Student: The target is a DsrE family protein from Acetobacter: MSHPETEKADTNRGLAFFLCDNDFNRLHSAFMLAASALAMNRKVILFATGLGTKTLCREDRFDAAWQAAEAGLTAQGIATMATLREMIVAMHADLLVCETGLRRTGLKAEDMIEGVKIVGIPTFLDLSHDYKVITF

The starting binder is a nanobody: EVQLVESGGGLVQAGGSLRLSCVASGIILENNAIAWYRQPPGNERDWVATIYNAFLFYADSVKGRFTVSRDNAKNTLYLQMNSLEPEDTATYYCWDFKNRIWGQGTLVTVSS

Co-folded model of the target and the binder:
Amino acid sequence: MSHPETEKADTNRGLAFFLCDNDFNRLHSAFMLAASALAMNRKVILFATGLGTKTLCREDRFDAAWQAAEAGLTAQGIATMATLREMIVAMHADLLVCETGLRRTGLKAEDMIEGVKIVGIPTFLDLSHDYKVITF
Amino acid sequence: EVQLVESGGGLVQAGGSLRLSCVASGIILENNAIAWYRQPPGNERDWVATIYNAFLFYADSVKGRFTVSRDNAKNTLYLQMNSLEPEDTATYYCWDFKNRIWGQGTLVTVSS
Repeated sequence: MSHPETEKADTNRGLAFFLCDNDFNRLHSAFMLAASALAMNRKVILFATGLGTKTLCREDRFDAAWQAAEAGLTAQGIATMATLREMIVAMHADLLVCETGLRRTGLKAEDMIEGVKIVGIPTFLDLSHDYKVITF
Repeated sequence: EVQLVESGGGLVQAGGSLRLSCVASGIILENNAIAWYRQPPGNERDWVATIYNAFLFYADSVKGRFTVSRDNAKNTLYLQMNSLEPEDTATYYCWDFKNRIWGQGTLVTVSS
């Protein structure tokens, strides 16, 4: 869609994260970038699909490997995934999960953290049309 | 009612230092994401720094010169500005992400 007239200043494009992977290290990097963007007053969409659907699950759905990775981050003085997820929620990121991703992974809406909306890829494309899209 | 009031601005020579305060009322700043922004004369508002919990984020232009801190007992956010340059001249605002509230601003003028 074009910008036919008055716009919010285009000095601060939003970032839309297309999250396809369930790898802890890749997800941690994505959330560091998302939290940093939000802290810099940029709009952020997180759209989790496929195996990435698990990234927006409630914390009690994560396994011992996740817990070990978190402990490692704490020991190094690096923000944990729990902390980054709190920041992203507190700073009002748009949290989206793919309808088909839930079906394919066997996850339900009740498994998602508060504020997550269930949408399809066409809705993601509509919402992110003026965003810079980044895939993880 | 939620309110943010900045203070501590003024005229300072290049190379000098200044500390700004942002006093919050109607909210508790602890564990909130709060930011400093600045608006140079005739320009748009630029992000300066953000604090959330123990995490600090700084714009590249101020890293090493500016430090954000918070006094939870006084519900006050600080911006310590060192090695000031004329391009730091701006009205400085604090911003509360949770309530989406700006303060009124405090003017900093850095003379050469």

How does it sit?

Tutor: Every structure and outcome here is computed, not measured, and comes from comparing predicted interfaces. The binder's CDR2 loop lays Tyr52, Phe55 and Phe57 on a largely helical target patch that includes Ala39, Thr83 and Met87. From CDR3, Phe97 covers target Leu38, Ala39 and Met91. Binder Trp47 and Thr50 hydrogen-bond to the target backbone at Ala39. This design is our first reference, the best so far against which each mutant is compared.

Student: What does F55L+F97L do?

Tutor: It ranks much higher and becomes the reference. Binder Leu55 keeps target Thr83 and trades Ala79 for Met87, while Leu97 keeps target Ala39 and Met91 but leaves Leu38 and His92. The binder shifts, bringing its Tyr52 onto target Ala90 and its Phe57 onto target Ala35. Smaller hydrophobic side chains may let it settle better, though neither mutation can be credited alone.

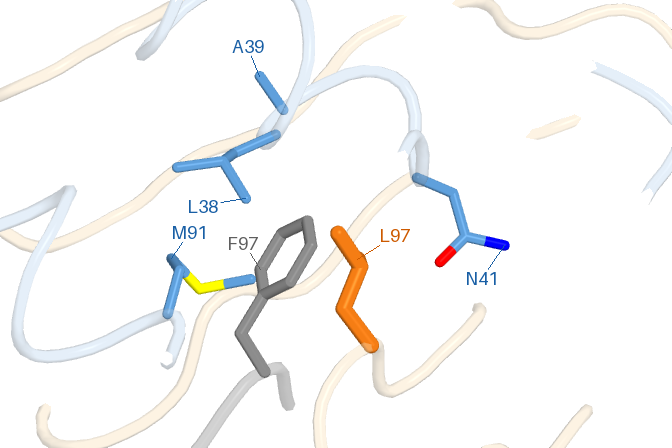
F97L beside target Leu38, Ala39 and Met91, with the old side chain gray, the new one orange and the target's residues blue. Dashes in these pictures mark polar contacts in a single prediction; the text follows the consensus of the predictions, so the two can differ.

Student: And F57V+L97W+R100K?

Tutor: That ranks far lower, with no reliable placement. Binder Phe57 spans target Ala35, Ser36, Ala39 and Met87, perhaps too much for valine to cover, and tryptophan may crowd Leu97's spot.

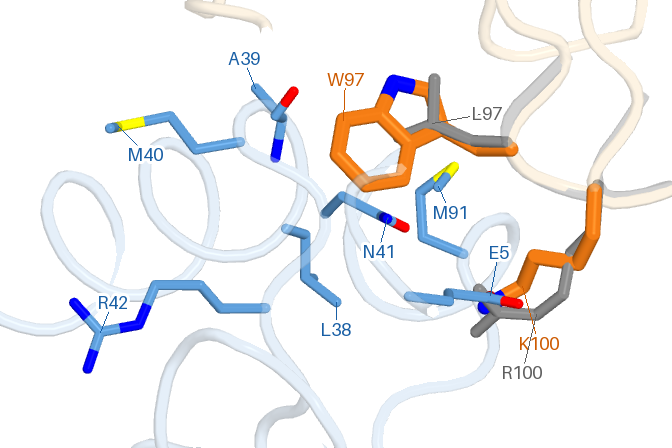
L97W+R100K laid onto the reference pose, near target Glu5, Ala39, Asn41 and Met91.

Student: What about Y52H?

Tutor: It ranks much lower, and the pose becomes uncertain. Binder Tyr52 rests on target Met87 and Ala90, where a smaller, more polar ring may fit poorly in this arrangement.

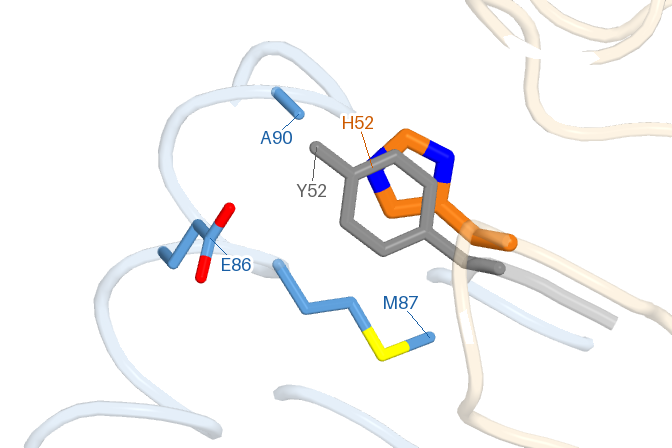
Y52H beside target Glu86, Met87 and Ala90.

Student: How does A33T+Y52W+R100D fare?

Tutor: Far lower, again without a dependable structure. Enlarging binder Ala33, against target Met91, and Tyr52 could cause crowding, but the charge reversal at binder position 100 might also matter.

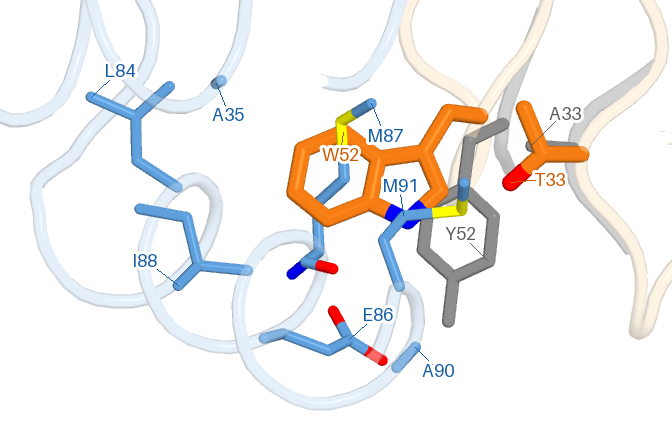
A33T+Y52W overlaid on the reference pose, near target Met87, Ala90 and Met91.

Student: And A33L+L55T+F57Y?

Tutor: This also ranks much lower and cannot be placed with confidence. Each mutation alters a binder residue touching target Met87 or Met91, so added bulk or polarity there is a plausible cause.

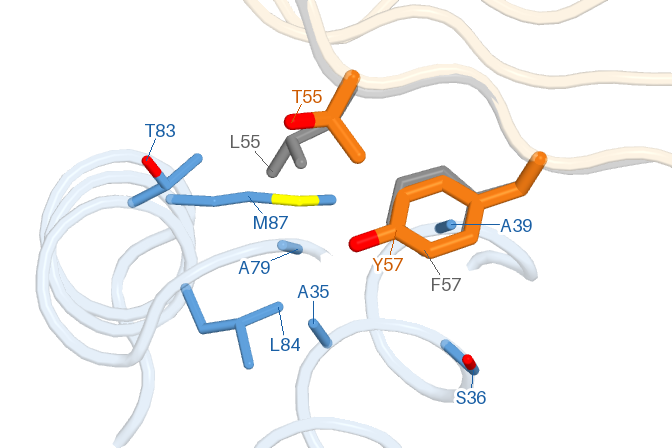
L55T+F57Y laid onto the reference pose, near target Ala35, Ala39, Thr83 and Met87.

Student: What happens with N53K?

Tutor: The mutant ranks higher and is carried forward. Binder Asn53 only grazes target Glu86, whereas the longer, positive lysine forms a salt bridge with it, the likely source of the gain.

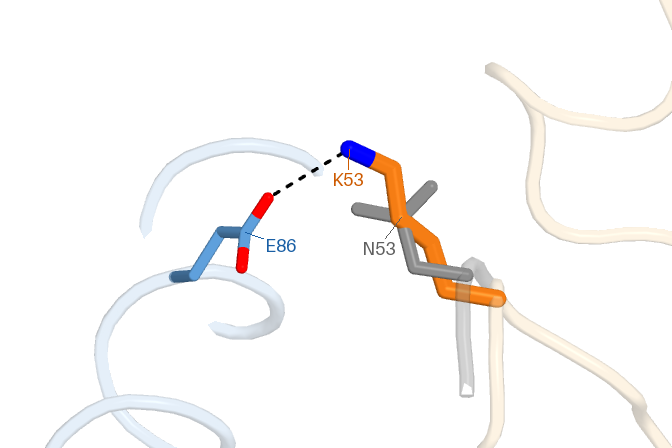
N53K beside target Glu86.

Student: And Y52H on this reference?

Tutor: It ranks far lower. The pose shifts, and binder His52 keeps target Met87 and Ala90 but lacks the tyrosine's contact with Glu86. Its shorter reach may be responsible.

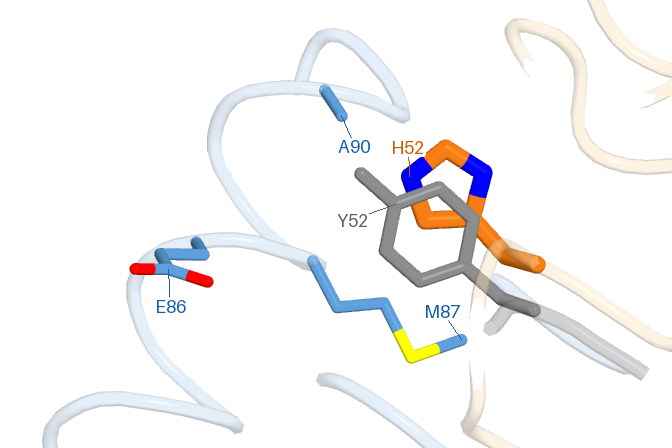
Y52H near target Glu86, Met87 and Ala90.

Student: What about A33G+Y52K+L97D?

Tutor: Much lower, with no trustworthy pose. Glycine removes the binder methyl group touching target Met91, and the other mutations put charges against nonpolar surface, where shedding their water is probably costly.

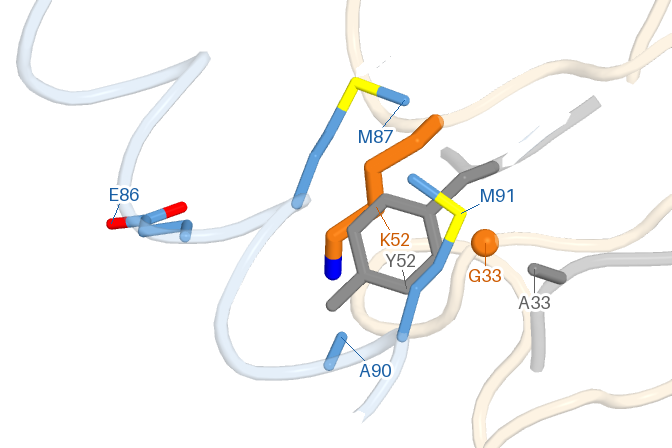
A33G+Y52K beside target Glu86, Met87, Ala90 and Met91.

Student: How does Y52H+A54D+L97Y do?

Tutor: It ranks lower. In a shifted pose, binder Tyr97 and Tyr37 take over hydrogen bonding to the target's Ala39 backbone from Trp47 and Thr50. Binder His52 misses target Ala90, Ala33 leaves target Met91, and Asp54 makes no lasting contact. The lost packing may explain the drop.

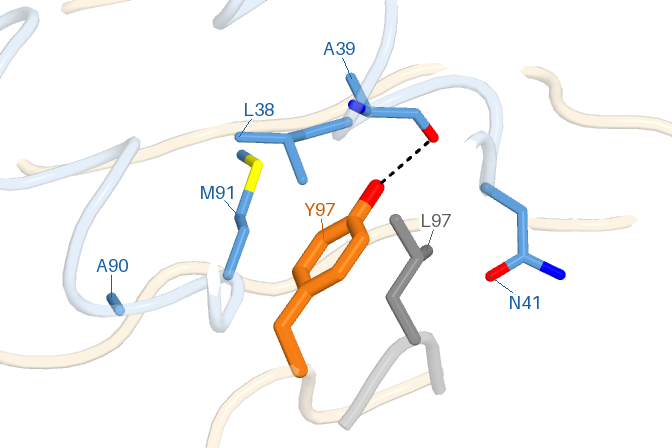
L97Y beside target Leu38, Ala39, Asn41 and Met91.

Student: And E30S+L56A+L97Y?

Tutor: That ranks about level, so the reference stays. Binder positions 30 and 56 have no steady hold on the target before or after. Tyr97 comes with the same exchange of hydrogen bonds, and binder Phe57 leaves target Ala39, so gains and losses may cancel.

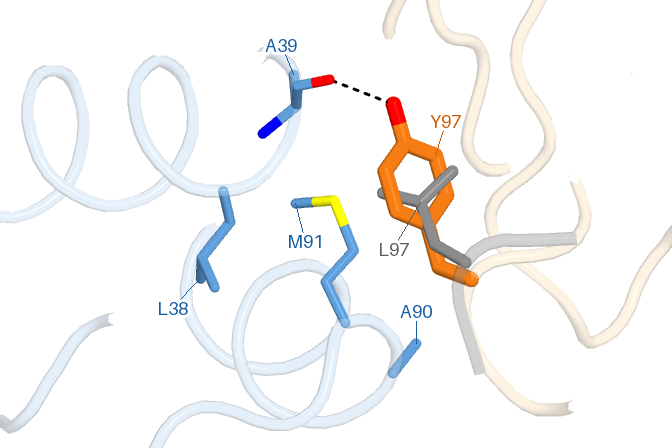
L97Y near target Ala39 and Met91, with the old binder laid onto the new pose.

Student: What does F57L do?

Tutor: It ranks much lower. Of target Ala35, Ser36, Ala39 and Met87, the leucine retains only Ser36, and binder Leu55 loses target Thr83. In this pose, leucine seems too small to replace the ring.

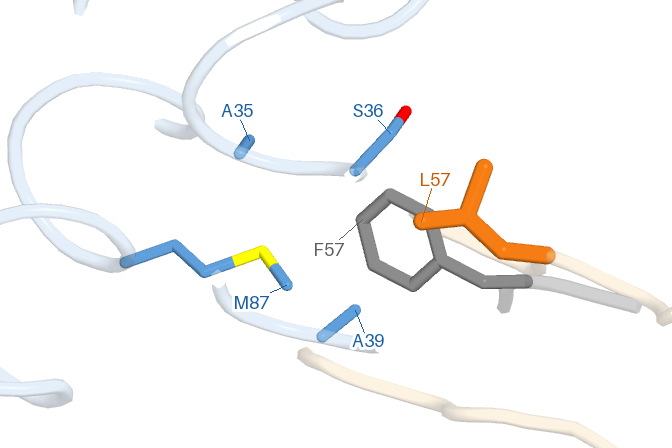
F57L beside target Ala35, Ser36, Ala39 and Met87.

Student: And L56A+F57L+L97Y?

Tutor: This ranks higher and becomes the reference. The binder shifts, its Tyr97 and Tyr37 bond to the target's Ala39 backbone, and its Leu57 now reaches target Ala35 and Met87. Binder Ala56 has no steady contact. The shift that accompanies Tyr97 may position leucine better, which would explain how a mutation that is harmful alone fits in combination.

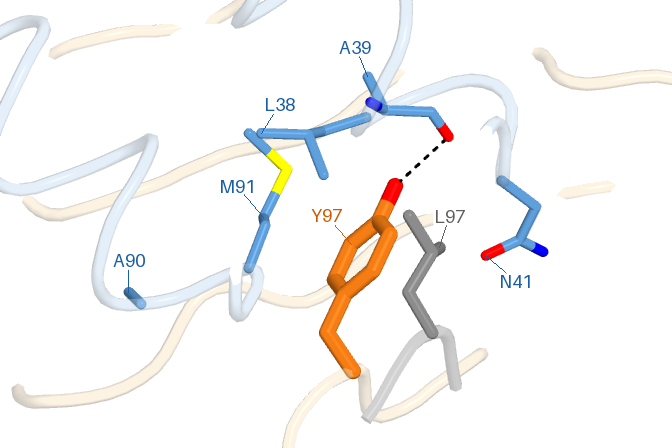
L97Y near target Ala39, Ala90 and Met91.

Student: What about Y52H+K98S?

Tutor: It ranks higher, and both mutations are kept. Binder Ser98 adds a hydrogen bond to target His92, which lysine simply leans on. Binder His52 now retains all the tyrosine's partners, target Glu86, Met87 and Ala90, and Leu55 gains target Leu84. Histidine seems to suit this pose, although the improvement could come from serine.

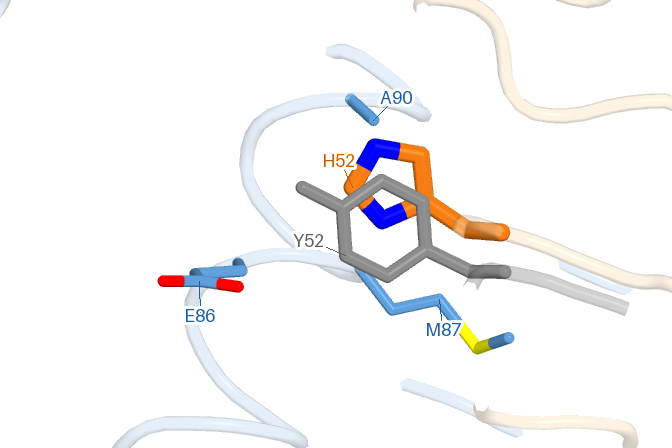
Y52H against target Glu86, Met87 and Ala90.

Student: How does H52Y+L55E compare?

Tutor: Lower. Binder position 52 keeps the same partners, but Glu55 holds only target Ala79 and Thr83, giving up Leu84 and Met87. A carboxylate probably suits those oily side chains poorly.

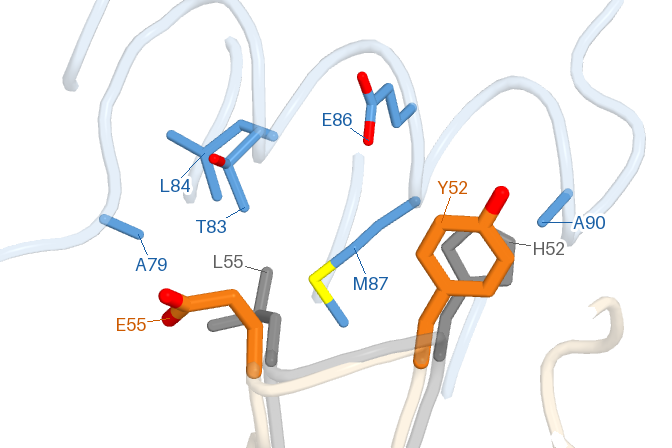
H52Y+L55E beside target Thr83, Leu84, Glu86 and Met87.

Student: And Y97N+R100G?

Tutor: That ranks far lower. Binder Asn97 still touches target Met91 but loses both the packing and the hydrogen bond at Ala39. Binder Tyr37 loses its bond there too, and renewed bonds from Trp47 and Thr50 apparently cannot compensate. Since binder Arg100 only brushes target Glu5, losing the tyrosine is the likelier cause.

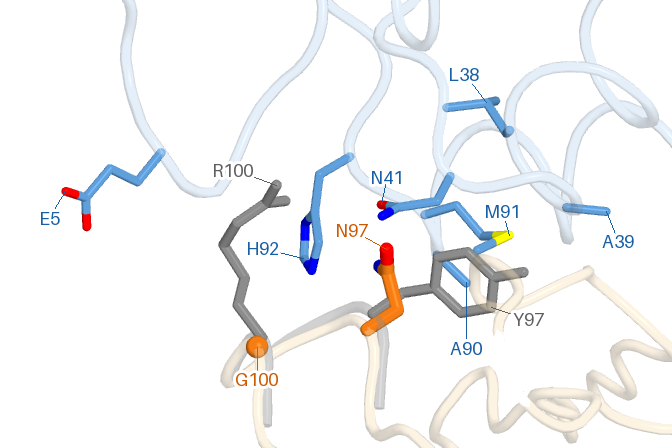
Y97N+R100G near target Glu5, Ala39 and Met91.

Student: What happens with H52S+L57I+Y97W?

Tutor: It ranks much lower, and no convincing pose emerges. Tryptophan lacks tyrosine's hydroxyl for bonding to target Ala39, while serine and isoleucine may disturb packing on target Met87. Their effects cannot be separated.

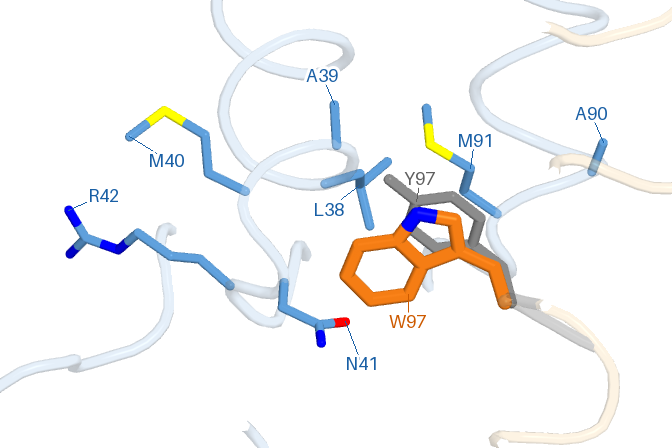
Y97W overlaid on the reference pose, near target Leu38, Ala39 and Met91.

Student: And I51F+H52Y+L55F?

Tutor: The mutant ranks lower. Binder Phe55 loses target Leu84 and Met87, Phe51 loses isoleucine's faint touch on target Met87, and Tyr52 keeps histidine's partners. Phenylalanine misses the same residues as glutamate does, suggesting that shape matters at binder position 55 as well as hydrophobicity.

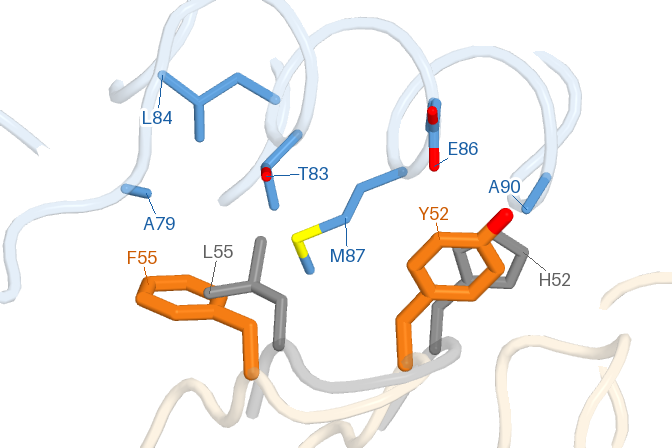
H52Y+L55F beside target Ala79, Thr83, Leu84 and Met87.

Student: Which design is best overall?

Tutor: The one carrying Y52H+N53K+F55L+L56A+F57L+F97Y+K98S, which ranks far higher than the start and has a confidently predicted interface: EVQLVESGGGLVQAGGSLRLSCVASGIILENNAIAWYRQPPGNERDWVATIHKALALYADSVKGRFTVSRDNAKNTLYLQMNSLEPEDTATYYCWDYSNRIWGQGTLVTVSS

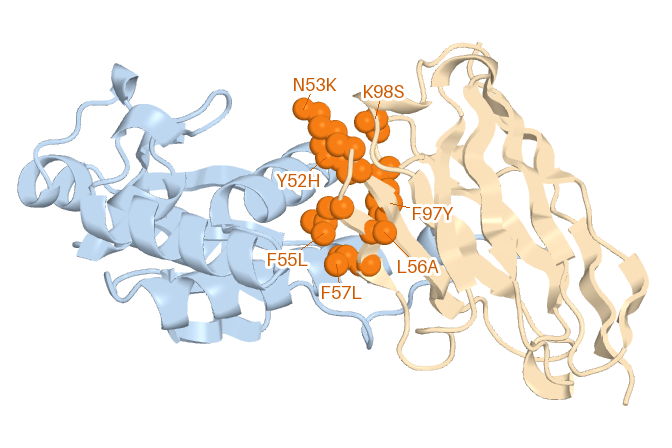
The final complex, with the target pale blue, the binder pale orange and side chains that differ from the start as orange spheres.

Student: What does this target want from a binder?

Tutor: The predictions favor close packing around target Ala39, Met87 and Met91, with polar partners nearby. On the binder, that means leucine at 55 to reach target Leu84 and Met87, and tyrosine at 97 to cover target Met91 and bond to the Ala39 backbone, supported by framework Tyr37 and Trp47. They favor lysine at 53 opposite target Glu86, and possibly serine at 98 for target His92.

Binder positions 52 and 57 depend on context. With Leu97, the predictions prefer tyrosine at 52 and phenylalanine at 57; histidine and leucine there rank higher only in combinations containing Tyr97. They disfavor designs with an acidic residue at 55 or 97, asparagine at 97, or tryptophan at 52 or 97, though each of those warnings comes from several mutations made together.